# Swapping residues in a minibinder for V-type ATP synthase subunit F

The target is bacterial V-type ATP synthase subunit F: MDTCRMAIIGDEETLLPFLALGVEVHPASDEKEAERIFARLTKSKELTVIFITERFYPTLKEEIDRIAYEPLPSVVLIPDVSGSRGFGLANIRATVKKAAGRDIIGEAKEE

The starting minibinder is: SPPLTEDQAKAKARVDKAVRIVRGYEGSSSPRIQRMVKAAFIAPRFARGEIDFAEVKRLAMEVAQ

Predicted complex (target, then binder):
């Protein structure tokens, strides 16, 4: 009996690879639709991880921050196909490097 | 050297939480769950900016195999 469920909310172009990976895909064409989808997915309490493209973060920020204190689901921001908007981790390695003068995530030596 | 911003610290914590949760499923005998575990490690790498979207597509094709 499998209980690991993952979903993604984003633009249709961003979602296609995740469908192949078995992630539940929820395309949203605008911020209102993304908000409705997110509310539905979090109400069910059945999801383990929800991925959200950065486009929708400004609209969903307060709800995402509130959920961060709950055990599940884990909400993760990902870049759109056009690249990072700076709300997620996409540039954190560069930011940390600039702040510390080296890569404190340590990935430079794992290769 | 400025520290992580508040938003960046939250994003890191969310990715770390997701990875920890998914690792709890690594012992599953279900082929579906094993495929989803592989997928779950691809998404955090993309979220961290470690791979680009072209690489996500390539890896997704490999896992869906």
């Amino acid at each position: 009996m499998d209980t690991c469920r993952m979903a993604i909310i984003g633009d249709e172009e961003t979602l296609l690879p995740f469908l192949a990976l078995g992630v539940e895909v929820h395309p949203a064409s605008d911020e209102k639709e993304a908000e409705r989808i997110f509310a539905r997915l979090t109400k069910s309490k059945e999801l383990t991880v929800i991925f959200i493209t950065e486009r929708f973060y400004p609209t969903l920020k307060e709800e995402i921050d509130r959920i961060a204190y709950e055990p599940l689901p884990s909400v993760v921001l990902i870049p759109d196909v056009s690249g990072s908007r700076g709300f997620g981790l996409a540039n954190i390695r560069a930011t940390v490097k600039k702040a510390a003068g080296r890569d404190i995530i340590g990935e430079a030596k794992e290769e | 050297s400025p520290p992580l911003t508040e938003d960046q610290a939250k994003a890191k914590a969310r990715v770390d939480k997701a990875v920890r949760i998914v690792r709890g499923y690594e012992g599953s005998s279900s082929p579906r769950i094993q495929r989803m575990v592989k997928a779950a490690f691809i998404a955090p790498r993309f979220a961290r900016g470690e791979i680009d979207f072209a690489e996500v597509k390539r890896l997704a094709m490999e896992v869906a195999q």

All structures and outcomes here are computed predictions, and real binding may differ.

## Design 1: A40→L and F46→W

What happens when two side chains on the binder's second helix grow larger?

Predicted binding is greatly improved, and this becomes the working design. F46 lay against target I78 and P79; W46 keeps both and also reaches T14, F18 and D80. Binder position 40 trades target M6 for F51. The broader tryptophan ring plausibly covers this largely nonpolar patch better, though the paired swaps share the result.

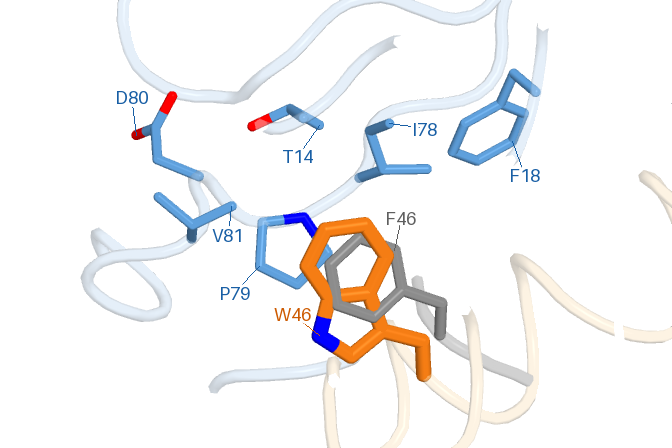
F46→W beside target T14, F18 and I78 to V81, with the old side chain gray, the new one orange and target residues blue. Throughout, dashed lines are the polar contacts of just the one model drawn; the text follows the consensus of the predictions, so the two can differ.

## Design 2: P44→F

How does phenylalanine compare with proline in the binder's second helix?

It scores above the working design and is carried forward. P44 had no consistent partner, whereas F44 meets target V76 and L89. Burying a ring against these hydrophobic residues probably helps, as may removing a proline from a helix.

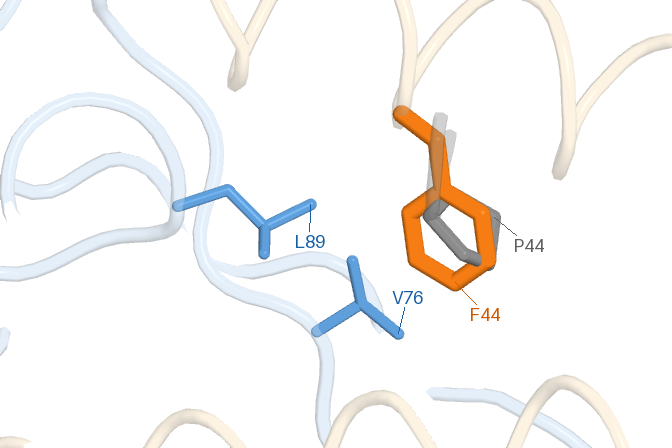
P44→F with target V76 and L89.

## Design 3: A43→L

What does leucine do at the neighboring binder position?

Predicted affinity is lower, so A43 stays. Leucine touches the same target residues as alanine, F18 and F51, but the binder settles differently and its L4 and A11 lose contacts along target I92 to V96. The space between the two rings may suit only a small side chain.

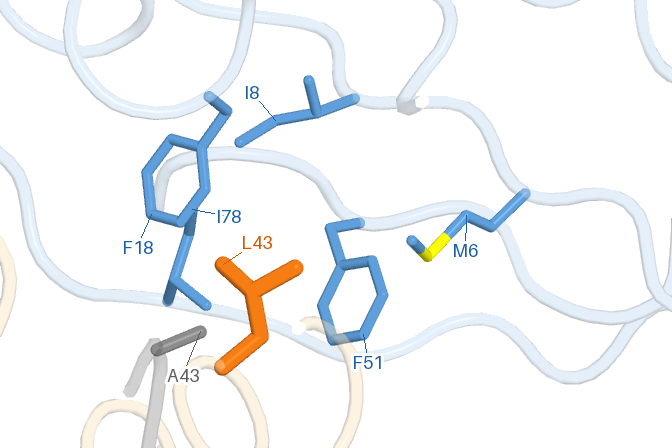
A43→L among target M6, I8, F18, F51 and I78.

## Design 4: P3→M and L40→A

What follows from placing methionine in the binder's opening loop and returning position 40 to alanine?

Predicted binding is improved, and both swaps join the working design. Neither P3 nor M3 holds a lasting target contact. A40 rests on target M6, where L40 met F51, and binder D7 gains a hydrogen bond to target Y57. Neither swap is isolated, but leucine is evidently dispensable, which points toward W46 as the source of the first gain.

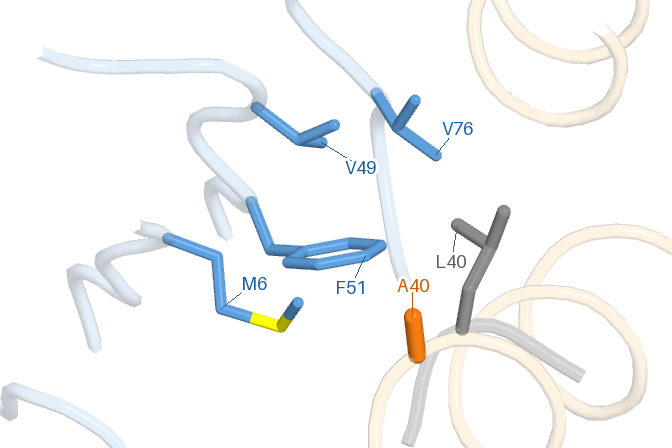
L40→A near target M6, V49, F51 and V76.

## Design 5: R35→W and A39→Y

How do two aromatic residues fare where the binder's second helix meets target L21?

The pair is far inferior by the score and is dropped. Both original residues touched target L21. Y39 still does, but W35 only grazes target A20. The rings may be too bulky here, although the contacts do little to explain so large a drop.

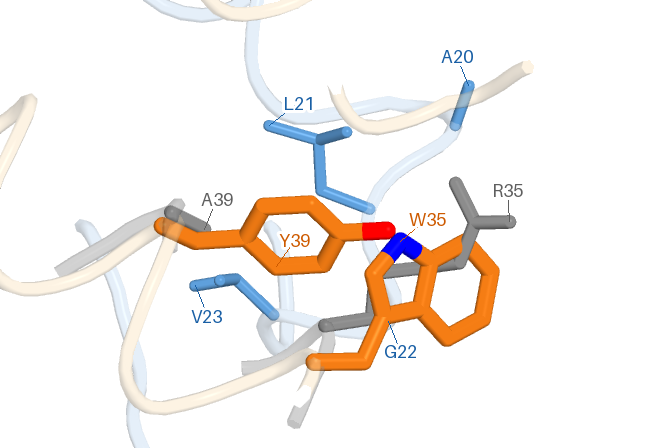
R35→W and A39→Y beside target A20, L21, G22 and V23.

## Design 6: K17→R

Does it matter which positive residue sits at position 17 of the binder's first helix?

Predicted binding is essentially unchanged, and K17 stays. Both side chains touch target P71 and hydrogen-bond to the backbone of E70 and P71. Arginine adds a bond to target A68, while binder R14 loses one to target S74. Either donor seems adequate for this loop.

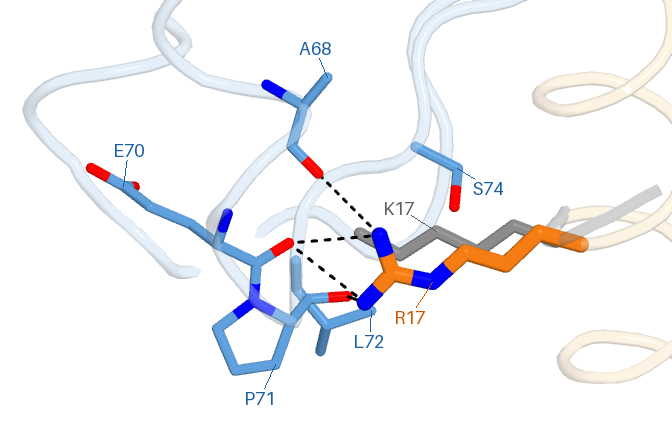
K17→R with target A68, E70, P71, L72 and S74.

## Design 7: R35→P and A40→Y

What is the effect of a proline and a tyrosine in the binder's second helix?

Predicted affinity is much lower, and neither is kept. P35 gives up arginine's contact with target L21 and may distort the helix. Y40 adds target V23 to alanine's partner M6, but binder M36 loses its own contact with M6, suggesting crowding. Either swap could be responsible.

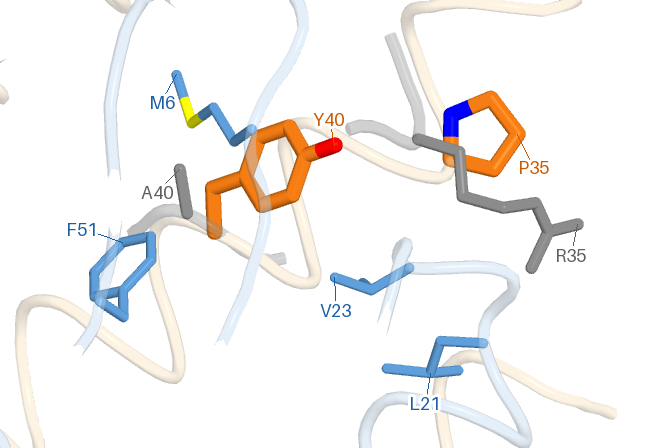
A40→Y and R35→P near target M6, L21, V23 and F51.

## Design 8: F44→Q and K57→I

What if the binder's second helix gains a polar residue and its third a nonpolar one?

This scores below the working design and is set aside. F44, which by now lies against target F51, gives way to a glutamine with no regular partner. I57 keeps lysine's contact with target P17 and adds T95. Losing the ring is the likelier cost, given design 2.

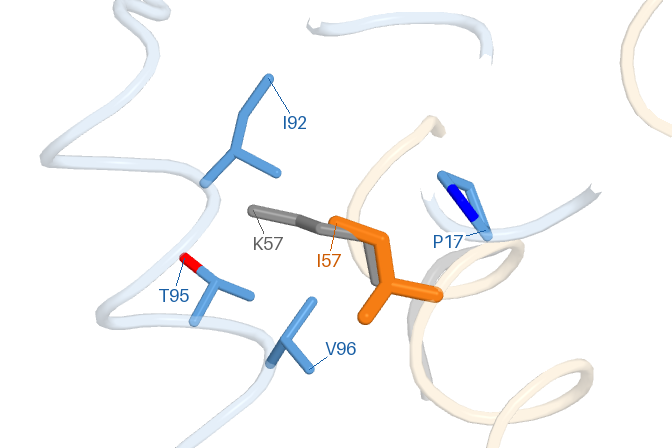
K57→I with target P17, I92, T95 and V96, the old binder overlaid on the new pose.

## Design 9: D7→K and W46→V

How does a charge reversal in the binder's first helix combine with valine at position 46?

The combination is expected to hurt, so D7 and W46 remain. D7 had a hydrogen bond to target Y57 and a salt bridge to K61; K7 merely brushes target G86. V46 retains target I78 and P79 but no longer reaches T14 or F18. Both losses may contribute, and the second fits a preference for a large ring.

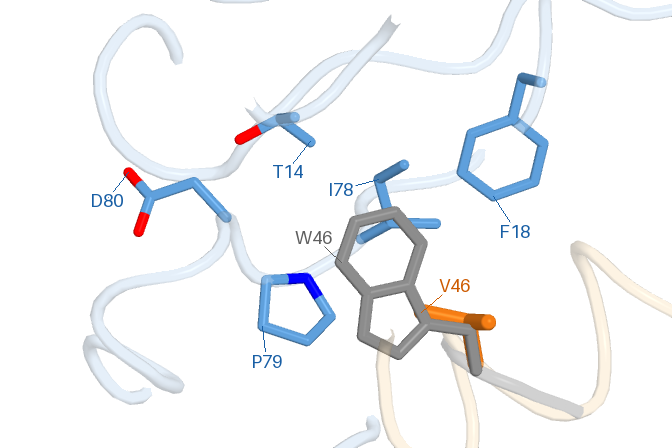
W46→V with target T14, F18, I78, P79 and D80.

## Design 10: A47→P

What does proline do at position 47 of the binder's second helix?

Predicted binding is reduced, and A47 is retained. Alanine formed a backbone-to-backbone hydrogen bond with target A90. Proline, which has no amide hydrogen and constrains the chain, loses that bond and leans on target V76 and I78. These nonpolar contacts apparently do not compensate.

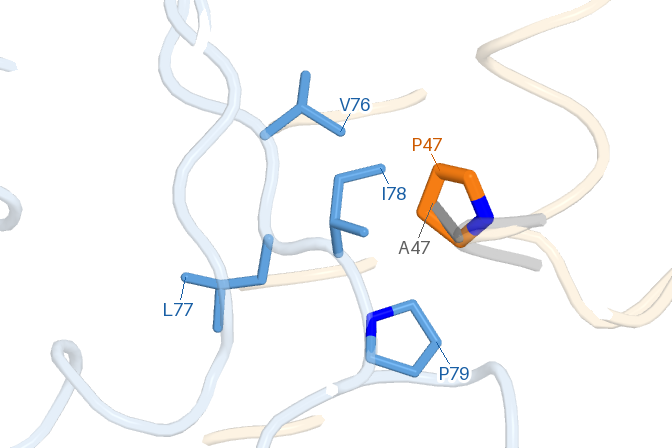
A47→P beside target V76, L77, I78 and P79.

## Design 11: Q8→E and M36→Q

What comes of making one residue more polar in each of the binder's first two helices?

The score is about level, and the working design stands. Q8 touched target I92, while E8 only skims R93. Q36 keeps target M6 but drops methionine's contacts with G22 and V23. Binder D7 also loses its bond to target Y57, so none of these lost contacts looks essential.

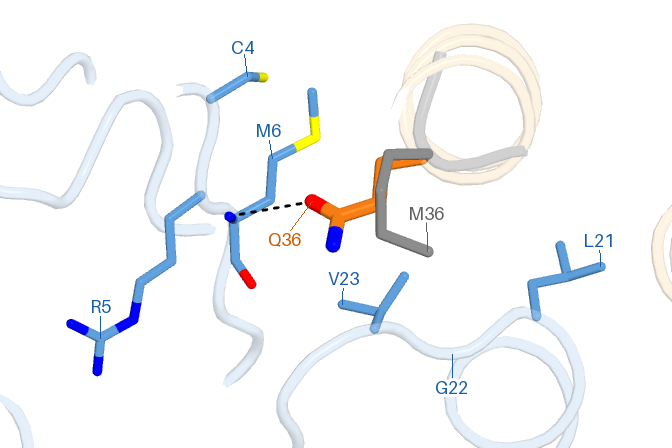
M36→Q with target C4, R5, M6, L21, G22 and V23.

## Design 12: Y25→G and R35→Y

How does the binder respond to losing a tyrosine in its first helix and gaining one in its second?

Predicted affinity is lower, and both swaps are discarded. Y25 covered target T3 and C4, which glycine cannot do. Y35 preserves arginine's contact with target L21. The missing ring is a plausible cause, but every design replacing R35 has also fallen, always alongside another swap.

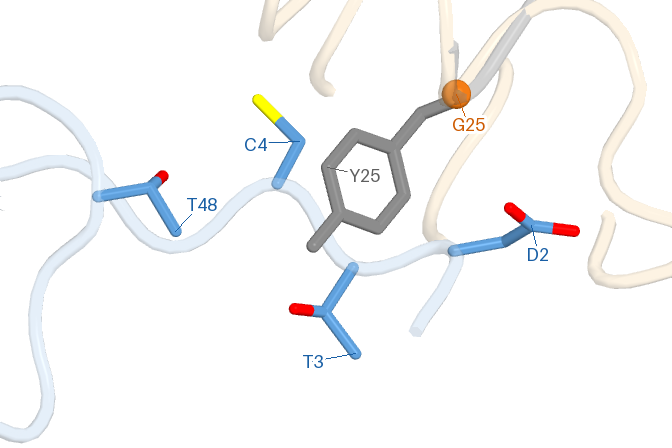
Y25→G near target D2, T3, C4 and T48.

## Design 13: D7→M and A18→L

What do two larger hydrophobic residues do in the binder's first helix?

The design is inferior by the score and is not adopted. M7 exchanges aspartate's polar links to target Y57 and K61 for contact with F87. L18 adds target V76 to alanine's partner V49, yet binder A11 and K12 lose contact with target G88 and L89. Leucine may wedge the helix away from the target's strands, though the two effects cannot be separated.

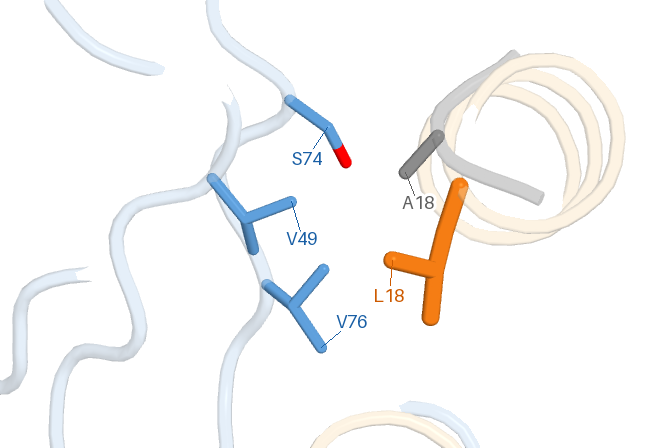
A18→L with target V49, S74 and V76.

## Design 14: M36→W and A47→Q

What results from enlarging positions 36 and 47 in the binder's second helix?

Predicted binding is sharply reduced, so M36 and A47 stay. W36 keeps target M6 but moves from G22 and V23 to C4 and R5. Q47 touches target I78 and lacks alanine's backbone bond to A90. That bond also vanished in design 10, which supports its importance, though the bulk of W36 may add to the cost.

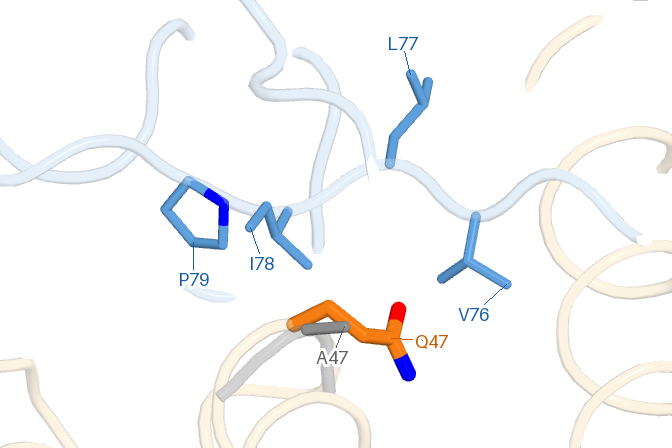
A47→Q beside target V76, L77, I78 and P79.

## Design 15: R14→I

What happens when isoleucine replaces an arginine in the binder's first helix?

Predicted affinity is about the same, and R14 remains. Arginine contacted target I64 and V75 and made hydrogen bonds involving S74 and V75. Isoleucine only just reaches target S74 to V76, and binder D7 loses its links to target Y57 and K61. The contacts do not explain why this costs so little.

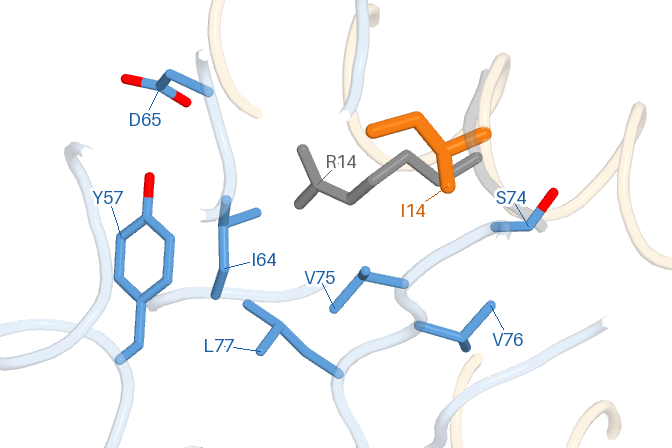
R14→I with target Y57, I64, D65 and S74 to L77.

## Design 16: V15→Y and R48→L

How do swaps in the binder's first and second helices, both facing target L89, turn out?

They are expected neither to help nor to hurt, and are left out. V15 touched target V76 and L89, while Y15 keeps only L89. R48 was in marginal contact with target L89 and A90, and L48 sits more fully against L89. The gain and loss may offset each other.

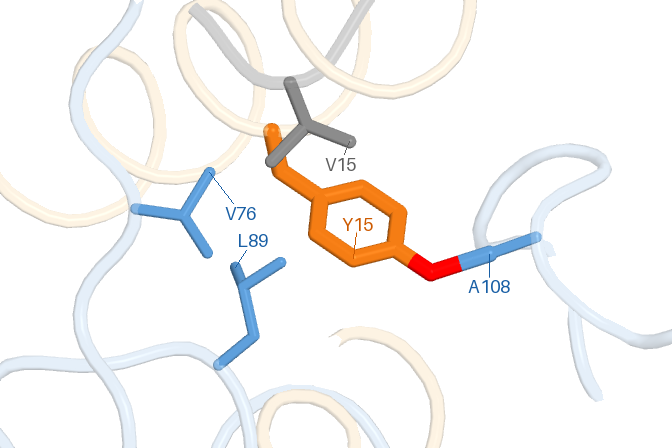
V15→Y with target V76, L89 and A108.

## Design 17: A18→G

What does removing the methyl group at position 18 of the binder's first helix do?

Predicted binding is effectively unchanged, so A18 is kept. Glycine loses alanine's contact with target V49 but gains a backbone hydrogen bond with target S74. Together with design 13, this suggests that being small matters more here than being hydrophobic.

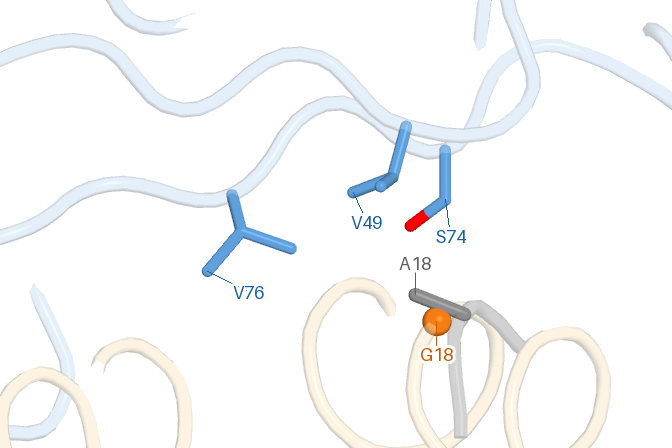
A18→G with target V49, S74 and V76.

## What the predictions favor

The best overall is design 4, which carries P3→M, P44→F and F46→W. It scores far above the starting minibinder, and its interface is predicted with confidence.

Its sequence is: SPMLTEDQAKAKARVDKAVRIVRGYEGSSSPRIQRMVKAAFIAFRWARGEIDFAEVKRLAMEVAQ

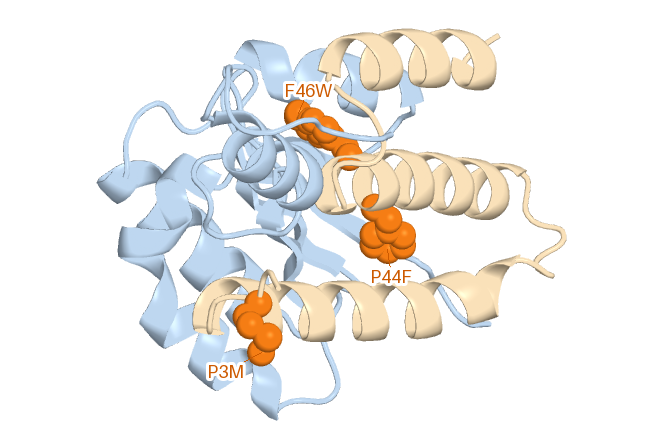
The final complex, with the target pale blue, the binder pale orange and side chains that differ from the start as orange spheres.

The predictions favor a binder whose second helix presents large rings and small residues in the right places. Position 46 appears to want tryptophan, spanning target T14, F18, I78 and P79, and position 44 a phenylalanine, which ends up against target F51. Alanine suits position 43, facing target F18 and F51, and position 47, which bonds to the backbone of target A90. On weaker evidence from paired swaps, the predictions also favor small residues at binder positions 18, 39 and 40, and keeping Y25 and R35.

The first helix's polar contacts look more negotiable. Binder position 17 accepts lysine or arginine, and R14 can become isoleucine at little predicted cost. Both designs replacing D7 score lower, but its contacts can disappear without penalty. On the third helix, F53, V56, A60 and V63 line the target's helical stretch from E13 to L21, although no swap tests them.

The changes to avoid are bulk at the small positions, proline in the second helix, loss of the rings at 44 and 46, and disruption of the backbone bond at 47. Extra contacts from a larger side chain do not by themselves raise predicted affinity.